# Substitutions in a minibinder against a TetR-family regulator

The target is a putative TetR-family transcriptional regulator from Mycobacteriales.

Target sequence: MRSRGKIIDATLGLIATEGFAGASIAAVAASAGVSRQTVYSIFGSREDLVSQALGELAITAMGAIHARLEGITDLTDYLVEFIVAGRSMAAADPALSMLMTSQESHPFFDDGAMSRTREVATQILHPIIVAAPQYAPHVDDIVDMTALLSLSLVVVDDAARTDAELRAFLDRWLRPALEAMPAAAASAPSDE

Starting binder: SKNREEALEDFAELEEESLKEVKEEIKEAEEKGESQGEKNKILQRYFYILLAFFIFFFLFFFLS

Predicted complex (target, then binder):
Amino acid sequence: MRSRGKIIDATLGLIATEGFAGASIAAVAASAGVSRQTVYSIFGSREDLVSQALGELAITAMGAIHARLEGITDLTDYLVEFIVAGRSMAAADPALSMLMTSQESHPFFDDGAMSRTREVATQILHPIIVAAPQYAPHVDDIVDMTALLSLSLVVVDDAARTDAELRAFLDRWLRPALEAMPAAAASAPSDE
Amino acid sequence: SKNREEALEDFAELEEESLKEVKEEIKEAEEKGESQGEKNKILQRYFYILLAFFIFFFLFFFLS
């Protein structure tokens, strides 16, 4: 494992046990078995290190979820499995679990955090949204609904449901809503 | 496919722009003398922005 990878792994390990406060340059260097100079040489600052570690964590989590979504062709089944896989990933990864459940930084307890996230996502992702015209009027709502369900199931749900029970629960609520969404149905009533 | 490669490039560019905005926000917080706790809130928001990108990314690839 090269020094960059060891430093990122050490950073995520400290976040998993102590949150952001535990991810000092000194602690990371000690945990990774490298000098502080090496950490600064590779990353430039603590905040750049943490940003890159968050990026790597997110990419790894999404790769695992992508593998579970492969082959799903139904929109409801796809979004349901995305949410179920997200809960499973958060429960299995200590850094992700800490980041998703931290009261200090959690979006449900930070007024406006979810709104700021949606605002940035909408601003940056707008050109991509226009590539899906059948759902274009609803993509923001679908993203918001998926994000809210994913986060709430990690944070406020005691995870009493098995994955199978969760799939059934989500399917009961999401399928009718998603089947009603296509924009063509609103302006020219569909055969549905 | 060709459209998927273009979308991946567009996504990478958008993620890079978001990271630049976060770095600028961190620099502004440092100039104002804000605490490590305030900088950690900015980093946590960046994490949630990454998750939102990935939700939209998977929805886009499903629909396209």

All structures and outcomes here are computed predictions, and none has been checked by experiment.

## Val22Phe + Asn40Asp

Binder Val22 has no steady partner, while Asn40 rests on target Phe20 and hydrogen-bonds to target Arg46. What happens with a ring at 22 and an acid at 40?

The pair is predicted to strengthen binding and becomes the baseline, the design that later variants build on. Phe22 reaches target Ser51, and Asp40 forms a salt bridge with Arg46. Either the added packing or the charge pairing could explain the gain.

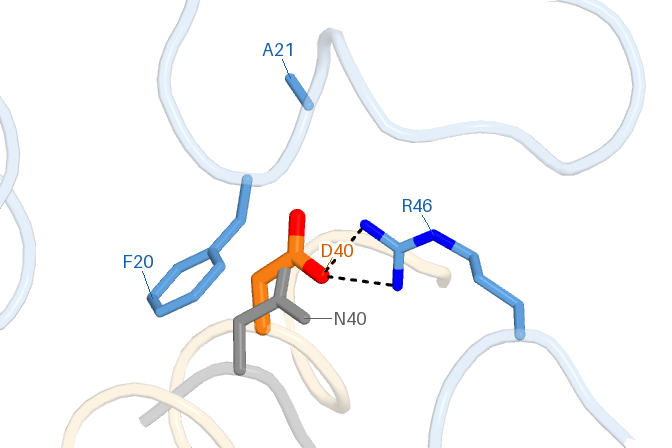
Asn40Asp beside target Phe20, Ala21 and Arg46, with the old side chain gray, the new one orange and target residues blue. Each close-up shows one of several predicted models, with close polar atoms joined by dashes; the text goes by what most predictions agree on, which may be fewer bonds.

## Phe22Trp + Phe47Met

Binder Phe22 touches target Ser51, and Phe47 sits among target Leu54, Leu96, Leu99 and Met100. How do a larger ring and a flexible methionine fare?

Predicted affinity is far lower, and the baseline stays. No reliable binding arrangement emerges, so crowding at 22 and lost aromatic packing at 47 are only guesses.

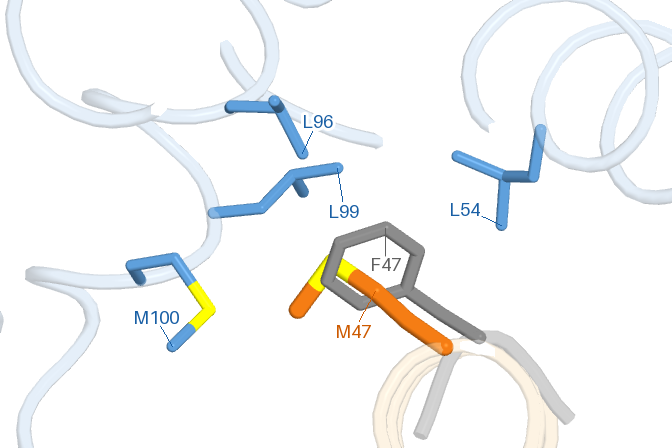
Phe47Met among target Leu54, Leu96, Leu99 and Met100.

## Phe53Leu + Phe54Lys + Phe60Ile

On the binder's second helix, Phe53 touches target Val120 and Ile124, Phe54 touches Ala61, Met62 and Ile65, and Phe60 touches Ile128. What follows from replacing these rings?

Predicted binding is about the same, and nothing is kept. Leu53 meets target Thr117, Lys54 retains Met62, and Ile60 lies against Leu125 and Ile128. Aliphatic chains, including the stem of lysine, may be adequate stand-ins here.

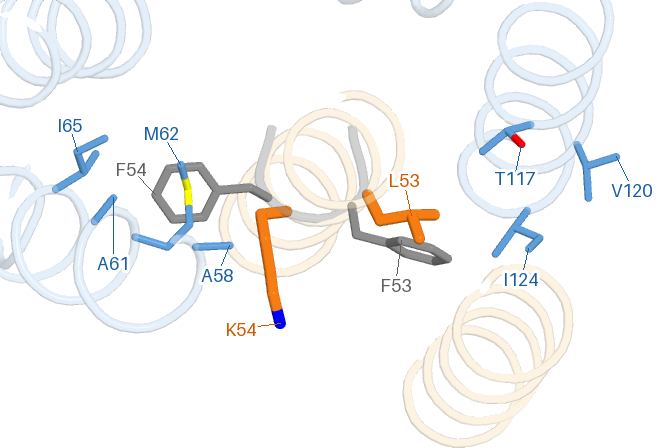
Phe54Lys and Phe53Leu near target Met62, Ile65, Thr117 and Val120.

## Lys23Asn + Tyr48Phe + Phe58Val

Binder Lys23 grazes target Asp48, Tyr48 hydrogen-bonds to target His106, and Phe58 nestles among target Met62, Ile65, His66, Leu69 and Phe82. What does trimming all three do?

The variant comes out behind in the prediction and is dropped. Phe48 still touches His106 but lacks the bonding hydroxyl, while Val58 reaches only target Tyr78 and Phe82. Either loss could be responsible.

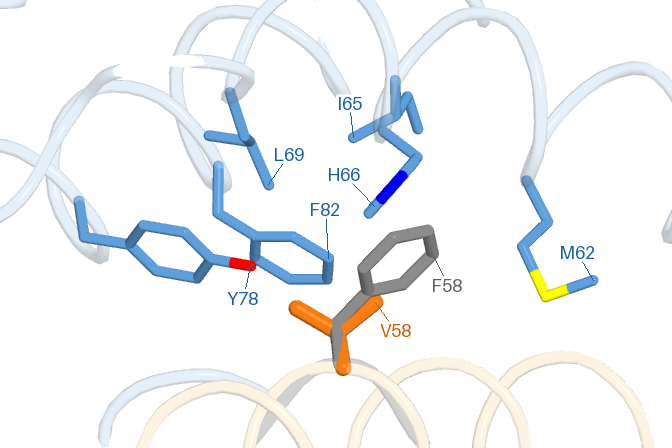
Phe58Val with target Met62, His66, Tyr78 and Phe82.

## Phe56Tyr + Leu59Phe

Binder Phe56 contacts target Ala121, Ile124 and Val143, and Leu59 contacts Ile142 and Val143. Does extra bulk matter here?

Predicted affinity barely moves, so the baseline stands. Tyr56 lies against target Ala121, Leu125 and Val143, and Phe59 against Val139 and Ile142. The variant seems to trade one set of hydrophobic contacts for a comparable one.

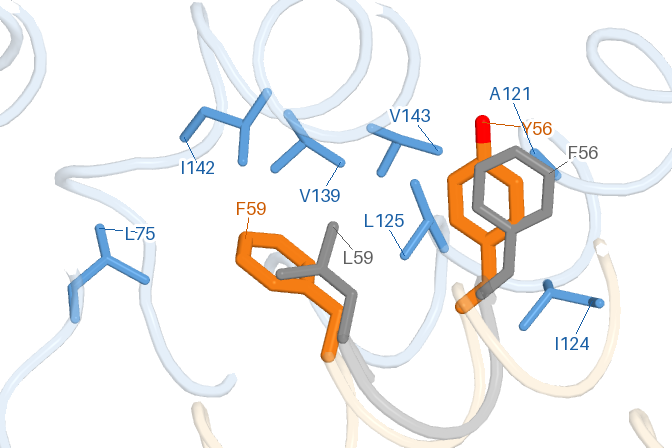
Phe56Tyr and Leu59Phe near target Ala121, Leu125, Val139, Ile142 and Val143.

## Phe22Asp + Gln44Leu

Binder Phe22 leans on target Ser51, while Gln44 touches target Phe20 and hydrogen-bonds to the backbone of Leu99. What if the first turns acidic and the second hydrophobic?

This is predicted to impair binding severely and is discarded. The binder has no dependable placement from which to read contacts. One possibility is that Asp22 gives up packing and brings negative charge near target Glu47 and Asp48.

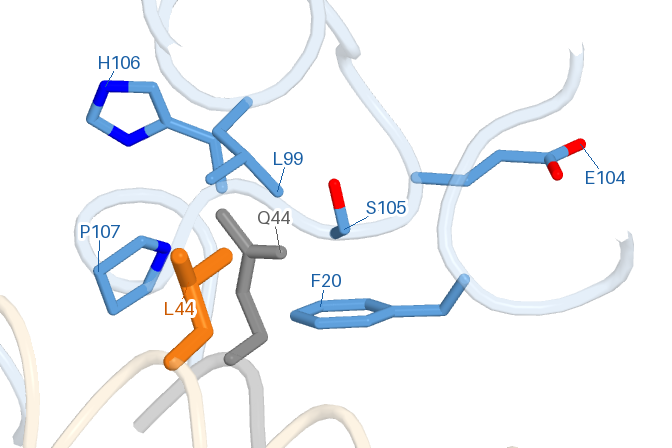
Gln44Leu with target Phe20, Leu99 and Ser105.

## Ser18Gln + Leu51Tyr

Binder Ser18 makes no lasting contact, and Leu51 touches target Met100. What comes of longer side chains at both?

The prediction is essentially level, and neither is retained. Gln18 hydrogen-bonds to target Arg116 and touches Val120, while Tyr51 adds target Leu151. The cost of taking polar groups out of water may offset these new contacts.

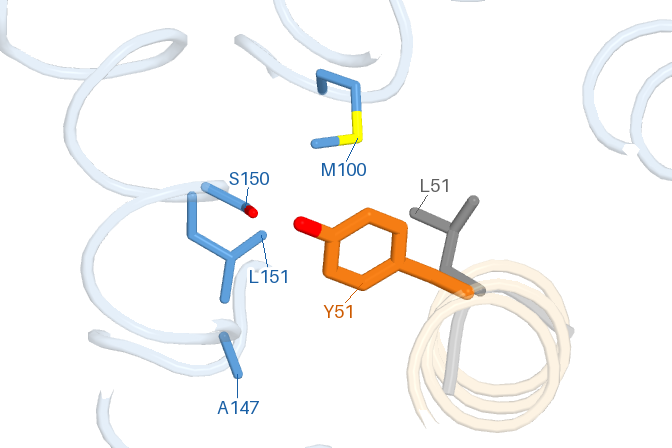
Leu51Tyr near target Met100, Ala147, Ser150 and Leu151.

## Leu50Ile + Leu51Phe + Leu59Trp

Binder Leu50 meets target Leu54, Leu51 meets Met100, and Leu59 meets Ile142 and Val143. How do other hydrophobic shapes compare?

They are predicted to weaken binding and are left out. Ile50 keeps Leu54, but Phe51 has no steady partner. Trp59 spreads over target Leu125, Ile128, Tyr135 and Ile142, while binder Ile55, Phe56 and Phe58 lose some of their packing, suggesting that the bulk displaces its neighbors.

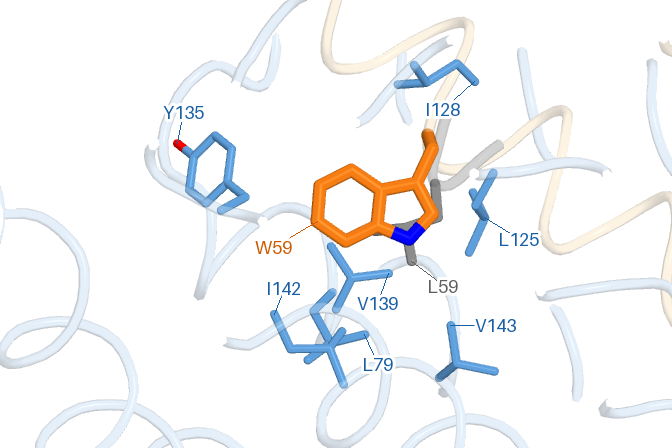
Leu59Trp among target Leu125, Ile128, Tyr135 and Ile142.

## Lys39Pro + Leu43Met + Ile49Leu

Binder Lys39 forms a salt bridge with target Glu47, Leu43 touches target Phe20, Val50 and Ser51, and Ile49 touches Arg116. What do a proline and two conservative swaps bring?

Predicted affinity is lower, leaving the baseline in place. Met43 and Leu49 find additional partners, but Pro39 cannot pair with Glu47, and binder Asp40 loses its bridge to target Arg46. The lost charge pairs, perhaps with helix distortion from proline, probably outweigh the new packing.

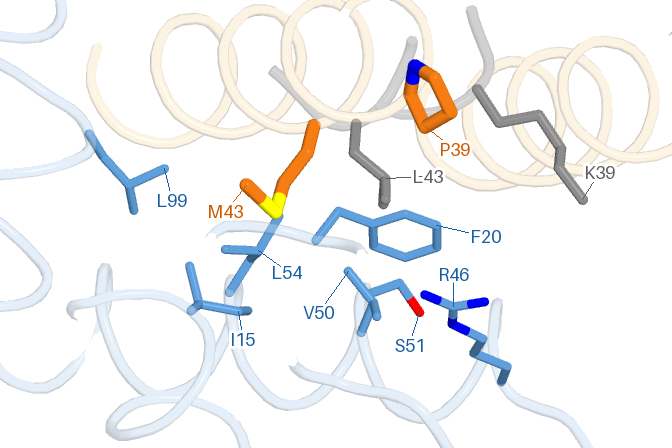
Leu43Met and Lys39Pro near target Ile15, Phe20, Arg46 and Val50.

## Ser18Asp + Lys23His

On the binder's first helix, Ser18 lacks a steady partner and Lys23 only brushes target Asp48. What is the effect of aspartate and histidine there?

The variant falls far behind in the prediction, with no trustworthy placement, and is set aside. The sparse original contacts do not explain this. Both substitutions make the binder more negative, which might matter near target Glu47 and Asp48.

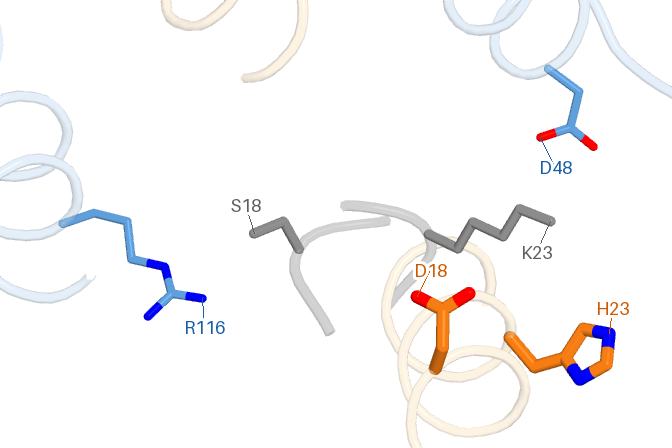
Ser18Asp and Lys23His laid onto the baseline's pose, with target Asp48 and Arg116.

## Gln44Phe + Arg45Asp + Phe57Tyr

Binder Gln44 touches target Phe20 and bonds to the Leu99 backbone, Arg45 skims target Ala113, and Phe57 rests on target Met62. How do a new ring, a reversed charge and a hydroxyl add up?

Together they are predicted to improve binding, and all three enter the baseline. Phe44 packs against target Phe20, Leu99 and Ser105, and Tyr57 adds a hydrogen bond to target His66. These seem likelier contributors than Asp45, which sits near the like-charged target Asp110, though none is tested alone.

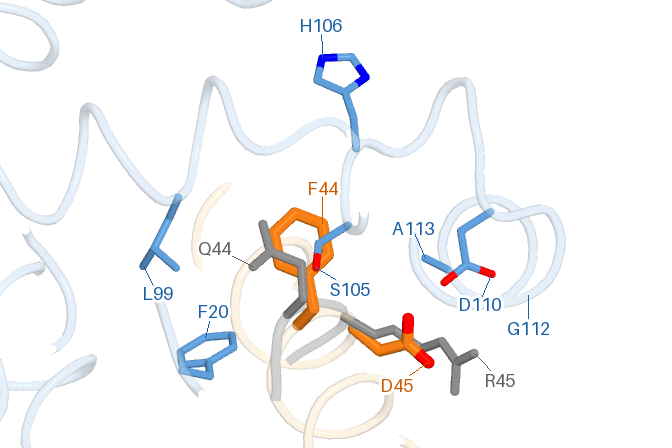
Gln44Phe and Arg45Asp near target Phe20, Leu99, Ser105 and Asp110.

## Phe56Leu + Phe60Ala

Binder Phe56 now contacts target Ala121, Ile124, Leu125, Ile128 and Val143, and Phe60 contacts Ile128 and Ala131. What happens when both shrink?

Predicted affinity is higher, making this the new baseline. Leu56 fits against target Thr117, Val120, Ala121 and Val143, while Ala60 makes only glancing contact. Elsewhere, binder Phe44 gains target Gln103 and Tyr48 gains Phe108, so less bulk may let the helix settle more comfortably.

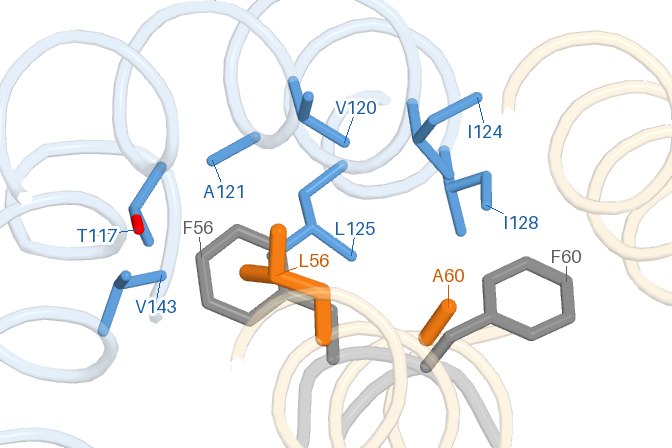
Phe56Leu and Phe60Ala with target Thr117, Ala121, Ile128 and Val143.

## Ala52Ile + Phe54Tyr

Binder Ala52 sits against target Thr117, and Phe54 against Ala61, Met62, Ile65 and Phe82. How does the interface respond when both grow?

The substitutions are predicted to weaken binding greatly and are not kept. The binder shifts, placing Ile52 on target Glu119, Val120 and Gln123, and Tyr54 on Ala58, Ile59 and Met62. Since an earlier variant tolerated lysine at 54, crowding at 52 is plausible, although the tyrosine may also fit poorly.

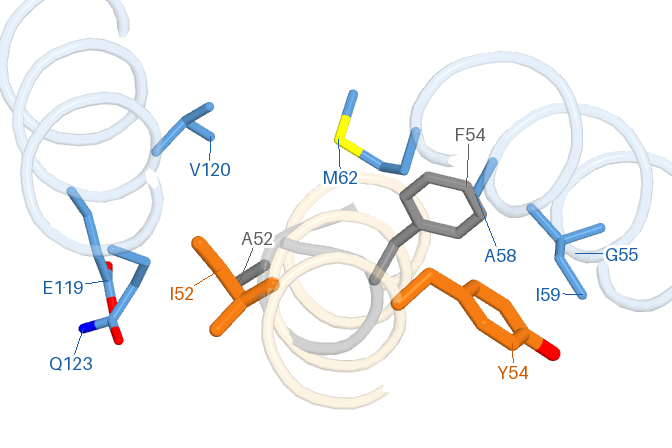
Phe54Tyr and Ala52Ile near target Ala58, Met62, Val120 and Gln123, with the old binder laid onto the new pose.

## Tyr48Ile + Phe58Tyr

Binder Tyr48 hydrogen-bonds to target His106 and covers Pro107 and Phe108, while Phe58 lies among target Met62, Ile65, His66, Leu69 and Phe82. What if one loses its ring and the other gains a hydroxyl?

Predicted affinity drops sharply, and the baseline holds. The binder moves, Ile48 touches only target Met100, and Tyr58 bonds to the Met62 backbone but leaves Ile65, Leu69 and Phe82. That bond apparently cannot repay the losses at the two sites.

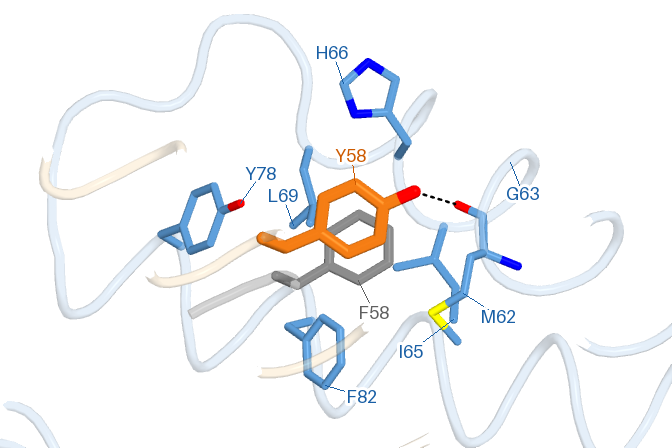
Phe58Tyr with target Met62, Ile65, His66, Leu69 and Phe82.

## Phe44Leu + Tyr48Ile + Phe58Tyr

Binder Phe44 touches target Phe20, Leu99 and Gln103. Does leucine there alter the effect of the same substitutions at 48 and 58?

This variant also comes out far behind the baseline in the prediction and is dropped. Leu44 touches target Phe20 and Pro107, and Ile48 reaches Pro107 and Phe108. The His106 bond is still missing and Tyr58 still misses Ile65 and Leu69, which points toward the shared pair without separating its members.

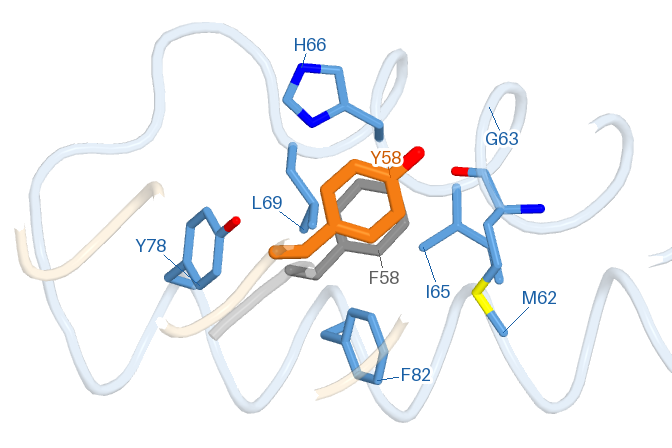
Phe58Tyr beside target Met62, His66, Tyr78 and Phe82.

## Ala7Ile + Ala12Glu + Leu59Phe

Binder Ala7 touches target Ile128, Ala12 has no regular partner, and Leu59 now touches target Leu125 and Val143. What does enlarging all three do?

Binding is predicted to be much weaker, so none is adopted. Neither Ile7 nor Glu12 holds a contact, and Phe59 moves to target Val139 and Ile142. Phe59 was tolerated alongside Tyr56 earlier, so the cause may lie in the first helix or in the changed surroundings of 59.

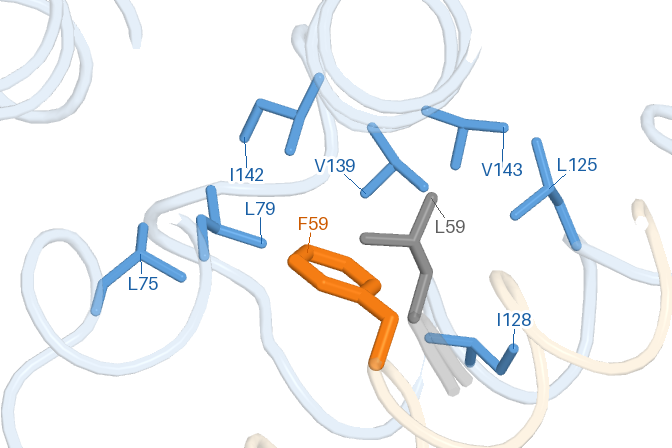
Leu59Phe near target Leu125, Val139, Ile142 and Val143.

## Leu19Phe + Phe22Trp + Leu59Phe

Binder Leu19 grazes target Ser51, Phe22 lies on Glu47 and Ser51, and Leu59 on Leu125 and Val143. How do bigger, aromatic side chains fare?

They are predicted to impair binding heavily, and the baseline is unchanged. No convincing complex forms in the prediction. Both variants carrying Trp22 end this way, hinting that it is too large, though it never appears alone.

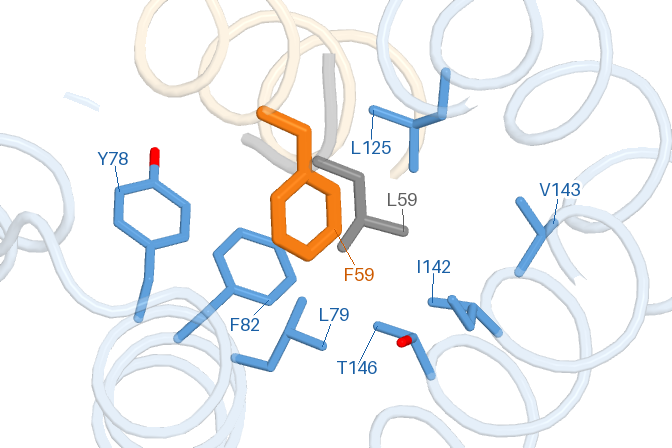
Leu59Phe with target Phe82, Leu125, Ile142 and Val143.

## What the predictions favor

The best design carries Val22Phe + Asn40Asp + Gln44Phe + Arg45Asp + Phe56Leu + Phe57Tyr + Phe60Ala. Its predicted binding is far better than the starting binder's, and its interface is modelled with confidence.

Final binder: SKNREEALEDFAELEEESLKEFKEEIKEAEEKGESQGEKDKILFDYFYILLAFFILYFLAFFLS

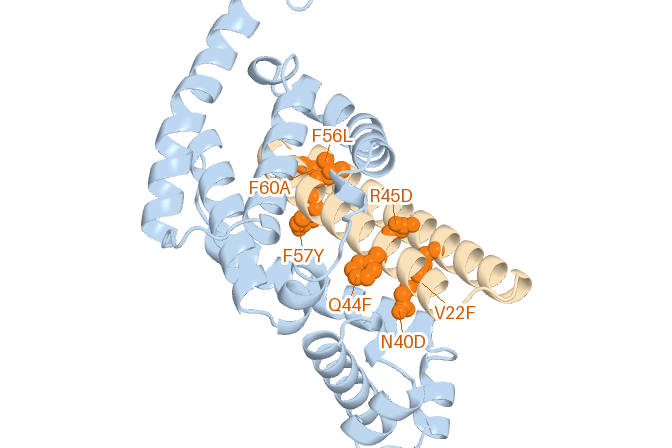
The final complex, with the target pale blue, the binder pale orange and side chains that differ from the start as orange spheres.

The predictions favor a largely hydrophobic second helix with side chains sized to their sites. Binder Phe44 and Phe47 cover the patch around target Leu99, Tyr48 offers a ring and a hydroxyl to target His106, and Phe58 fills the pocket by target Leu69 and Phe82. Along the target helix from Thr117 to Ile128, modest side chains are favored: alanine at binder 52 and 60, and leucine at 56 and 59.

Favored polar groups have specific partners, with binder Lys39 pairing with target Glu47, Asp40 with Arg46, and Tyr57 with His66. On the first helix, phenylalanine is the preferred residue among those tried at 22.

The predictions disfavor replacing Tyr48 and Phe58 together, and they go against variants with proline at 39, isoleucine at 52, tryptophan at 22 or 59, or aspartate at 18 or 22. Because every variant combines substitutions, each of these single-position preferences remains an inference.